# Side-chain replacements in a nanobody against ThiS

The target is the thiamine biosynthesis protein ThiS from Planctomycetota, possibly one domain of it: MPEKNSAAPLSDSAAGSNGTVAVQVNGSPHTAAHGSSLLEVVTALGLAGRPLAVELNEQVVPRARLGSSLLAAGDRIEIVTLVGGG

The starting binder is a 124-residue nanobody: EVQLVESGGGLVQPGGSLRLSCAASGFTLSSYDMSWVRQAPGKGLEWIGRIDKGGSTEYNPSLESLVTISRDNSKNTLYLQMNSLRAEDTATYYCARLPPYDGGDPASQVPDVWGQGTTVTVSS

In silico complex, binder last:
């Protein structure tokens, strides 16, 4: 048993899943690298730099927290654009 | 010490009107683009509209006939007027501050300040 992992094996898939973490974005499955943040999700979806809001598990996430909000297995992410649709 | 505080939510009958307030502190409201966003119970976020620094507004087309965004710079307060309210307008309503645009920052147009939200319930 790795000494570090034995100390926190229940911290979720982030400790046990060395490759990826599975989340949902706007109701659809999304897989990200272990250690990814919400900012990496926004970037991977091609949405970087666009006017948008992010909600993680029913809590809005301000700009400053996107890069430090690490994904956990089962996270539910909602992204909405802040511009007119038409 | 930058803060946004929404108020004015509550219970309203269908067909009624309500004005929500968003009091800003720690910054000058008219120096930023601001948005209103809502979230119905169990649903995702829905953009309502925004007001830019110059006072021009843009609205979600599906809500445009029902809402008006304005601000009072002397009170440093943003407003959302809602009319002809329906049960589907039941939601938590948030105001949000947009940071100055910076094309080199991938999060440059993500709100940097959120209020805690105020809840509107439209029910007979």
């Amino acid at each position: 048993m790795p000494e570090k992992n034995s100390a926190a094996p229940l911290s979720d898939s982030a400790a046990g899943s060395n490759g990826t973490v599975a989340v949902q974005v706007n109701g659809s499955p999304h897989t990200a690298a272990h250690g990814s943040s919400l900012l990496e999700v926004v970037t991977a979806l091609g949405l970087a730099g666009r006017p948008l809001a992010v909600e993680l598990n029913e809590q809005v996430v301000p700009r400053a927290r996107l890069g430090s909000s690490l994904l956990a297995a089962g996270d539910r992410i909602e992204i909405v654009t802040l511009v007119g649709g038409g | 010490e930058v803060q946004l505080v929404e108020s004015g939510g509550g219970l309203v009958q269908p067909g009624g009107s309500l004005r929500l307030s968003c009091a800003a502190s720690g910054f000058t409201l008219s120096s930023y683009d601001m948005s209103w966003v809502r979230q119905a119970p169990g649903k995702g976020l829905e953009w309502i509209g925004r007001i830019d620094k110059g006072g021009s507004t843009e609205y979600n087309p599906s809500l445009e006939s029902l809402v008006t965004i304005s601000r009072d710079n002397s009170k440093n307060t943003l407003y959302l007027q809602m009319n002809s309210l329906r049960a589907e307008d039941t939601a938590t309503y948030y105001c949000a501050r947009l940071p100055p645009y910076d094309g080199g920052d991938p999060a440059s147009q993500v709100p940097d300040v959120w209020g805690q939200g105020t809840t509107v319930t439209v029910s007979s």

Numbering is sequential along each chain and follows no antibody scheme. The site on ThiS spans strand residues Leu52 to Glu55, loops around Gly49, Val60 and Leu82, and helical residues including Arg63 and Leu66. The nanobody begins with its CDR3 loop against target Leu52 and Arg63, and its framework residues Gln39, Leu45, Trp47 and Trp114 on the adjoining surface.

Every effect described here rests on a computed rating of a predicted structure, so neither structures nor outcomes are measured. Each mutant is made from, and compared with, the best design so far, called the reference.

## Mutant 1

What does p.Gln109Met + p.Val110Glu do to the starting design?

Prediction: It ranks far worse, and the model cannot place it reliably. In the reference, binder Gln109 hydrogen-bonds to the backbone of target Gly49, while binder Val110 rests against target Leu52, Arg63 and Leu66. A carboxylate among leucines is probably costly, though either replacement could contribute.

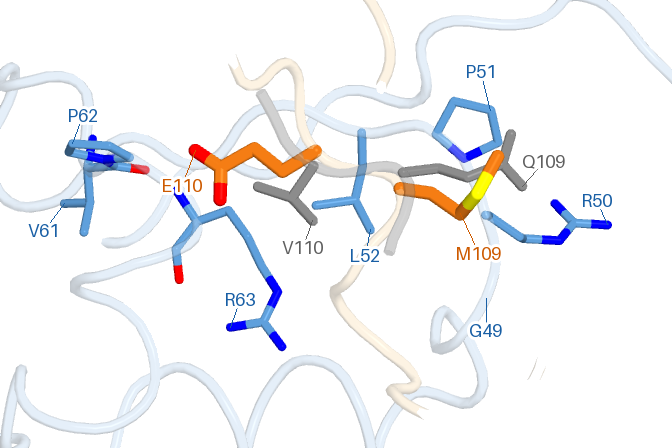
Binder p.Gln109Met + p.Val110Glu near target Gly49, Leu52 and Arg63, with old side chains gray, new ones orange and target residues blue. Each close-up shows one of several predicted models, with close polar atoms joined by dashes; the discussion ignores those that don't recur across predictions.

## Mutant 2

How does p.Asp105Leu + p.Pro111Ala fare?

Prediction: This mutant ranks better and becomes the reference. Binder position 105 gives up a salt bridge with target Arg63 and only grazes target Ala48 and Gly49. Binder Ala111 keeps the backbone hydrogen bond to target Arg63 and also bonds to the backbone of target Leu52. Unlike proline, alanine has an amide hydrogen to donate, which may explain the gain, but neither replacement is tested alone.

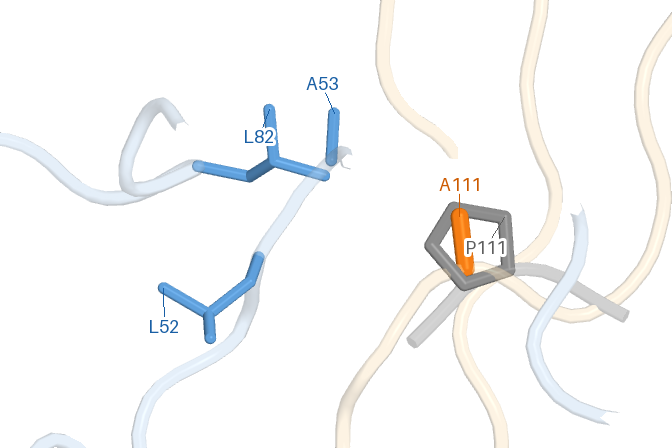
Binder p.Pro111Ala beside target Leu52, Ala53 and Leu82.

## Mutant 3

What follows from p.Arg50Ile + p.Ala111Trp?

Prediction: The ranking is far worse, with no dependable model of the complex. Binder Arg50, in CDR2, only brushes ThiS in the reference, whereas binder Ala111 lies backbone to backbone with target Leu52 and Arg63. An indole may not fit such close quarters, although losing the arginine could also matter.

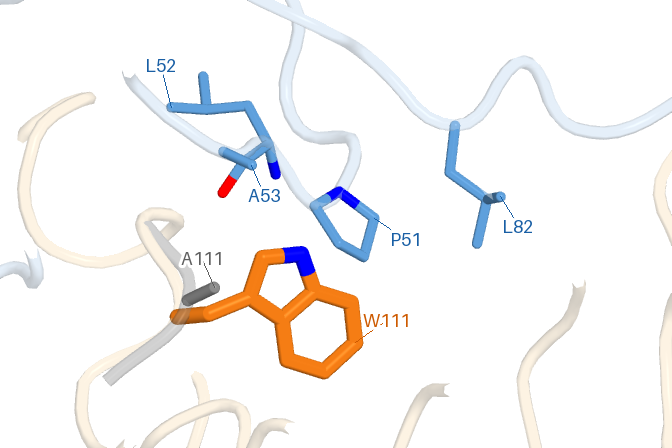
Binder p.Ala111Trp with target Pro51, Leu52, Ala53 and Leu82.

## Mutant 4

Where does p.Glu58Leu + p.Leu98Phe rank?

Prediction: It ranks worse than the reference. Leucine at binder position 58, in CDR2, cannot make glutamate's hydrogen bond to the backbone of target Gly84. In CDR3, binder Phe98 still meets target Pro51 but loses target Leu82. Both replacements appear to loosen the hold on the same ThiS loop.

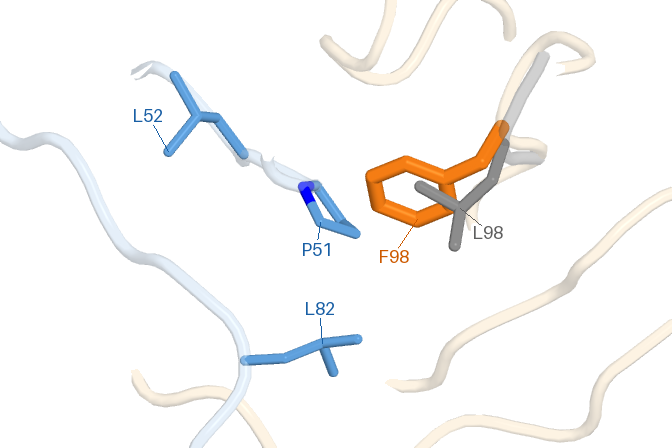
Binder p.Leu98Phe near target Pro51, Leu52 and Leu82.

## Mutant 5

What is the effect of p.Val110Tyr?

Prediction: The mutant ranks far worse, and its position on ThiS becomes uncertain. Binder Val110 normally nestles among target Leu52, Val54, Arg63 and Leu66. With nothing else changed, the likely reading is that this largely nonpolar pocket is too tight for a phenol ring.

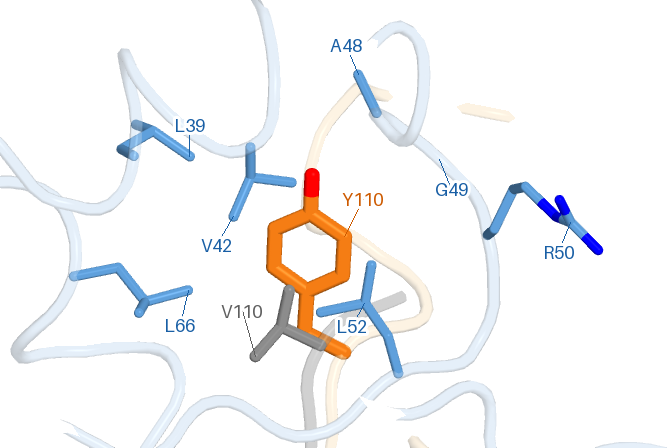
Binder p.Val110Tyr among target Leu39, Val42, Leu52 and Leu66.

## Mutant 6

How does p.Ser108Gln + p.Val110Asp compare with the reference?

Prediction: It ranks far worse and yields no trustworthy arrangement. Binder Ser108 bonds to target Arg63 through its backbone, which glutamine could in principle also do. Suspicion therefore falls on binder Asp110, which would bring charge into valine's nonpolar pocket, but the pairing leaves this unproven.

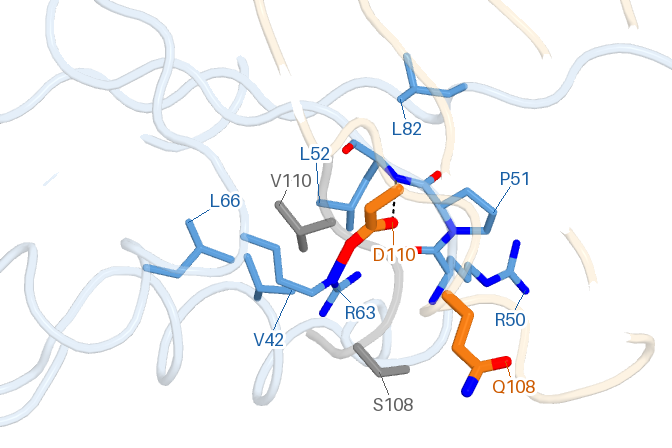
Binder p.Ser108Gln + p.Val110Asp near target Leu52, Arg63 and Leu66.

## Mutant 7

What happens with p.Asp112Arg?

Prediction: The charge reversal ranks worse. Binder Asp112 lies against target Arg63 and forms a salt bridge with it; arginine keeps the contact but loses the bridge. Setting like charges together probably outweighs the contacts gained elsewhere, such as a hydrogen bond from binder Ser35 to the backbone of target Leu82.

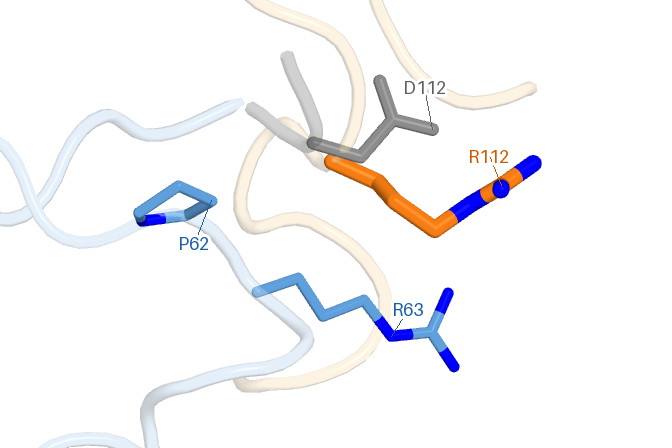
Binder p.Asp112Arg beside target Pro62 and Arg63.

## Mutant 8

How does the design respond to p.Glu58Gln + p.Gly104Trp?

Prediction: It ranks about the same, so the reference stays. Binder Gln58 preserves the hydrogen bond to the backbone of target Gly84, suggesting that this bond needs no charge. Binder Gly104 only skims target Ala48 and Gly49, and tryptophan there finds no lasting partner despite its size.

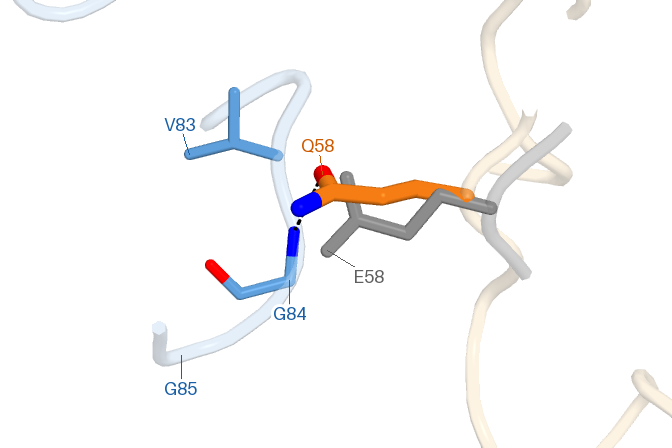
Binder p.Glu58Gln with target Val83, Gly84 and Gly85.

## Mutant 9

What comes of p.Arg50Val + p.Pro99Glu?

Prediction: The pair ranks far worse and cannot be placed with confidence. In the reference, binder Pro99 leans on target Arg63, and binder Arg50 lightly touches target Pro51, Leu82 and Val83. These modest contacts do not explain so large a fall; a change in loop shape is one possibility.

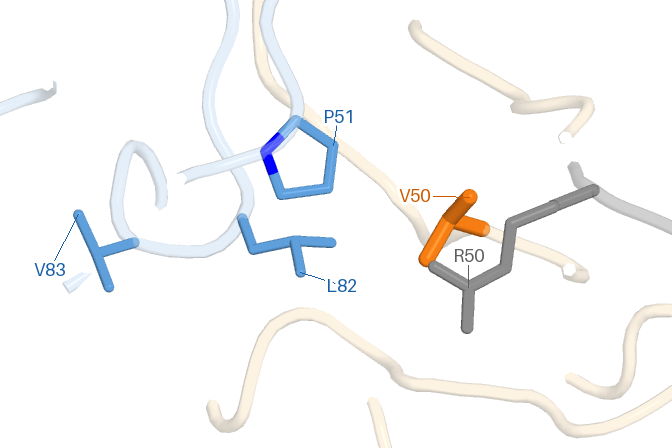
Binder p.Arg50Val near target Pro51, Leu82 and Val83.

## Mutant 10

Where does p.Leu98Tyr leave the design?

Prediction: It ranks far worse. Binder Tyr98 keeps target Pro51 but exchanges target Leu82 for Leu52, while binder Trp47 and Glu58 both lose target Gly84. The larger ring may shift the nanobody enough to disturb neighbouring parts of the interface.

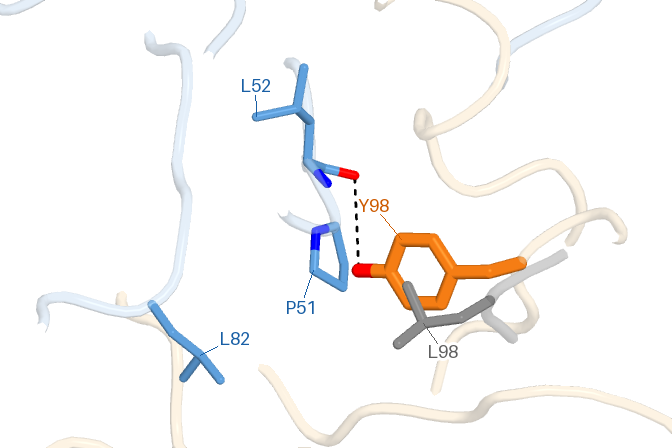
Binder p.Leu98Tyr beside target Pro51, Leu52 and Leu82.

## Mutant 11

What does p.Val110Ala + p.Ala111Pro do?

Prediction: A worse ranking results. Binder Ala110 still touches target Arg63 but no longer reaches target Leu52, Val54 or Leu66. With proline restored, binder positions 109 and 111 both lack their backbone bonds to target Leu52. An underfilled pocket and disrupted backbone pairing are each plausible causes.

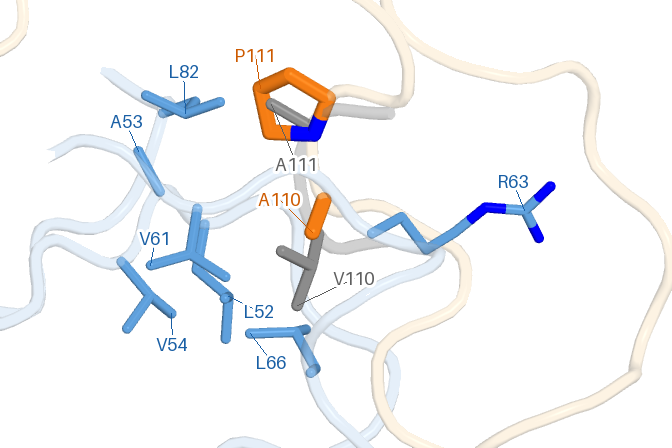
Binder p.Val110Ala + p.Ala111Pro with target Leu52, Val54, Arg63 and Leu66.

## Mutant 12

How does p.Ser35Lys + p.Pro106Asn rank?

Prediction: Far worse, and no reliable complex emerges. In the reference, binder Ser35 in CDR1 just reaches target Leu82, and binder Pro106 rests on target Thr43. A long, charged lysine may crowd the leucine, while asparagine may make CDR3 more flexible; their effects cannot be separated here.

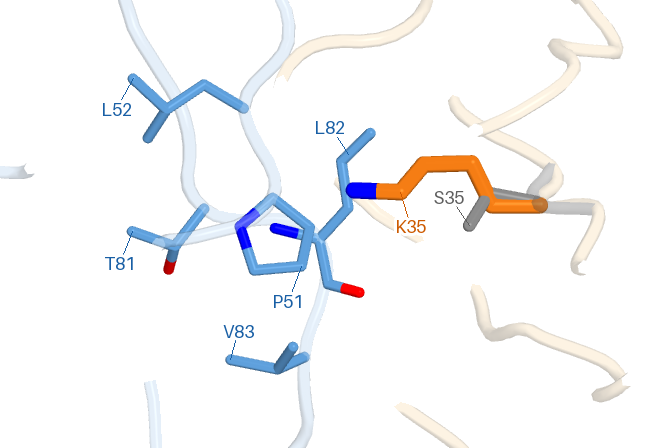
Binder p.Ser35Lys, laid onto the reference's pose, near target Pro51, Leu82 and Val83.

## Mutant 13

What is the outcome of p.Pro99Asp + p.Tyr101His?

Prediction: This combination ranks far worse. Binder Asp99 turns proline's simple contact with target Arg63 into a salt bridge, but binder His101 fails to keep tyrosine's contact with target Gly49. Binder Val110 also loses target Val54. The new charge pair apparently cannot repay the lost packing or loop rigidity.

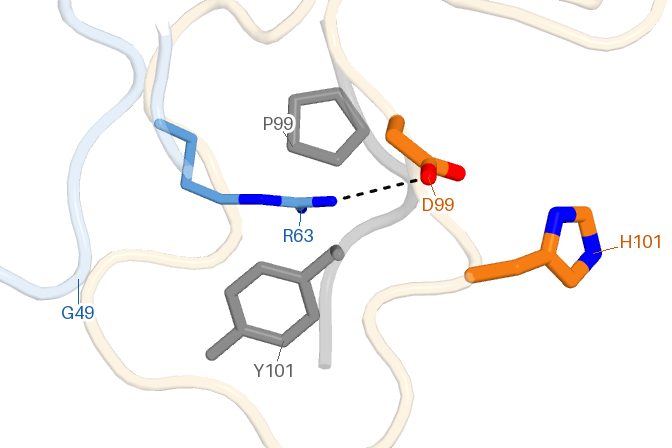
Binder p.Pro99Asp + p.Tyr101His with target Gly49 and Arg63.

## Mutant 14

How does p.Gly104Leu + p.Pro106Asn fare?

Prediction: The mutant ranks worse. Binder Leu104 makes no stable contact, and binder Asn106 trades proline's packing on target Thr43 for a glancing touch of target Ala48. Since mutant 8 tolerates bulk at position 104, losing the proline is the likelier cause.

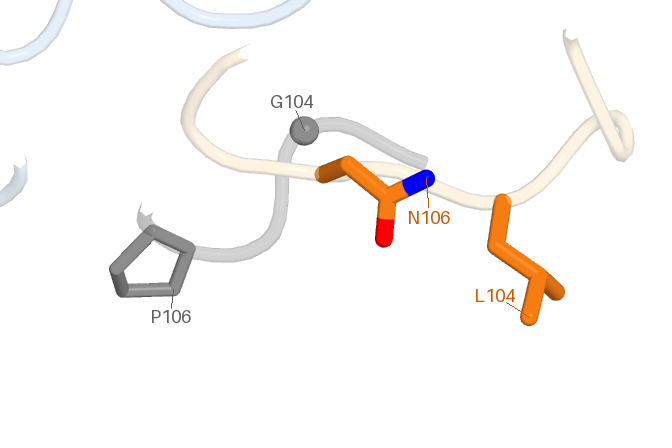
Binder p.Gly104Leu + p.Pro106Asn, with the old binder laid onto the new pose and no target residue close enough to draw.

## Mutant 15

What follows from p.Leu105Ser?

Prediction: It ranks better and is carried forward as the reference. Binder Ser105 itself hardly meets ThiS, brushing only target Thr43. Its neighbour Pro106, however, leaves that threonine and gains packing on target Gly46, Leu47 and Ala48. A small polar residue may suit this peripheral position and let the proline settle against the target loop.

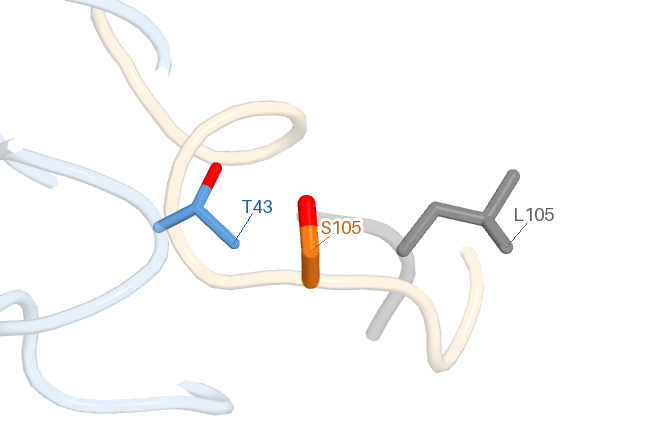
Binder p.Leu105Ser beside target Thr43.

## Mutant 16

What is the effect of p.Pro106Ile?

Prediction: The design ranks far worse. Binder Ile106 retains target Val42, Gly46 and Ala48 but loses target Leu47, and some contacts appear elsewhere. So small a change hardly accounts for the drop. Proline's ring probably holds CDR3 in shape, which also fits both mutants carrying asparagine here.

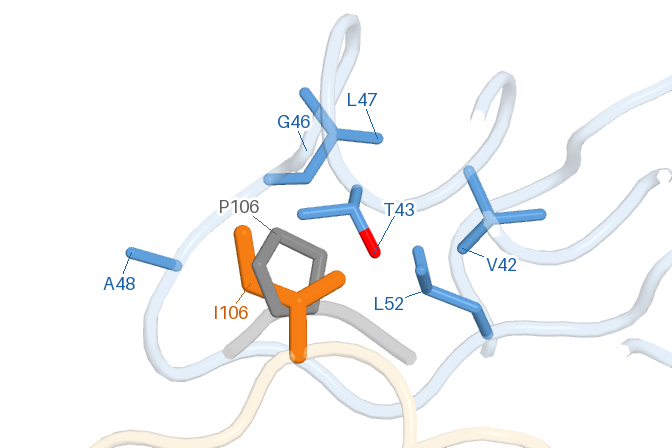
Binder p.Pro106Ile among target Val42, Gly46, Leu47 and Ala48.

## Mutant 17

Where does p.Leu98Tyr + p.Pro99Ser rank?

Prediction: It ranks far worse than the reference. Binder Tyr98 touches target Leu82 as well as Pro51, and binder Ser99 hydrogen-bonds to target Arg63, which proline only grazes. These gains leave the result unexplained, though it agrees with the poor showing of p.Leu98Tyr alone.

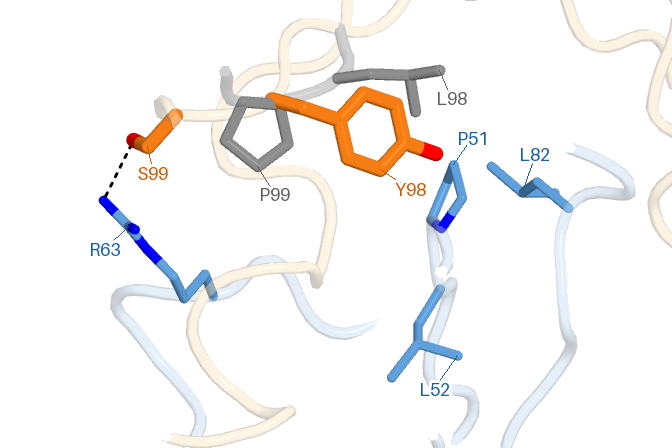
Binder p.Leu98Tyr + p.Pro99Ser near target Pro51, Leu52, Arg63 and Leu82.

## Mutant 18

What happens with p.Tyr101Leu?

Prediction: The ranking gets worse. Binder Tyr101 lies against target Gly49, whereas leucine makes only faint contact with target Gly49 and Pro51. Glycine leaves its backbone exposed, and tyrosine's broad ring probably covers it better than leucine or the smaller histidine of mutant 13.

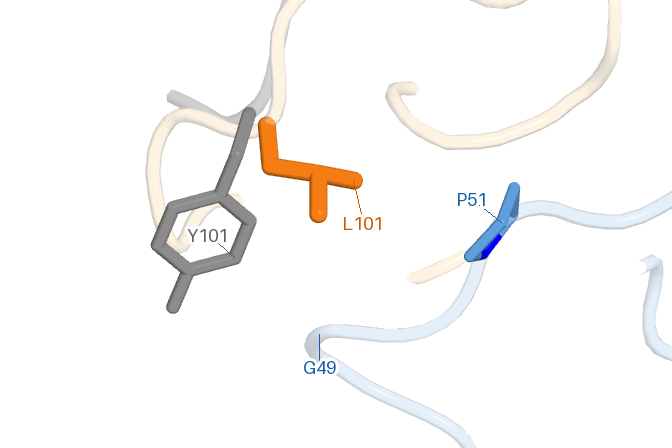
Binder p.Tyr101Leu with target Gly49 and Pro51.

## What ThiS wants from a binder

The best design is mutant 15, which differs from the start by p.Asp105Ser + p.Pro111Ala: EVQLVESGGGLVQPGGSLRLSCAASGFTLSSYDMSWVRQAPGKGLEWIGRIDKGGSTEYNPSLESLVTISRDNSKNTLYLQMNSLRAEDTATYYCARLPPYDGGSPASQVADVWGQGTTVTVSS

It ranks far better than the starting nanobody, and its interface is predicted with moderate confidence.

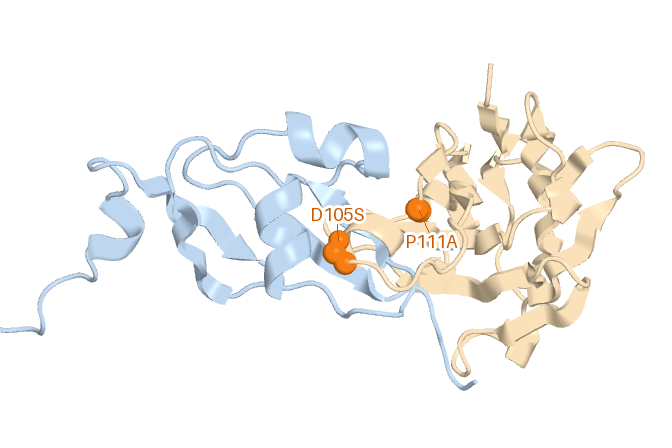
The whole final complex, with ThiS pale blue, the binder pale orange and the side chains that differ from the start as orange spheres.

The predictions favor a CDR3 whose backbone, at positions 108, 109 and 111, hydrogen-bonds to target Leu52 and Arg63. A small residue with a free amide hydrogen, such as alanine, appears to suit binder position 111. Next to it, binder Val110 supplies a compact nonpolar side chain for the pocket at target Leu52, Val54 and Leu66, and binder Asp112 supplies a negative charge for target Arg63.

Around this core, the favored binder residues are an aliphatic Leu98 on target Pro51, an aromatic Tyr101 on target Gly49, and a small polar Ser105 beside a rigid Pro106 on target Gly46 to Ala48. The binder's framework completes the modelled interface through polar Gln39 and hydrophobic Leu45, Trp47 and Trp114, none of which is varied here.

Single replacements argue against tyrosine at binder positions 98 and 110, arginine at 112, isoleucine at 106 and leucine at 101. Paired replacements warn, less firmly, against acidic or undersized residues at 110, bulk at 111, lysine at 35, and removing binder Arg50 or Pro99. Overall, the predictions favor preserving the shape and close fit of CDR3 over enlarging side chains or adding isolated polar bonds.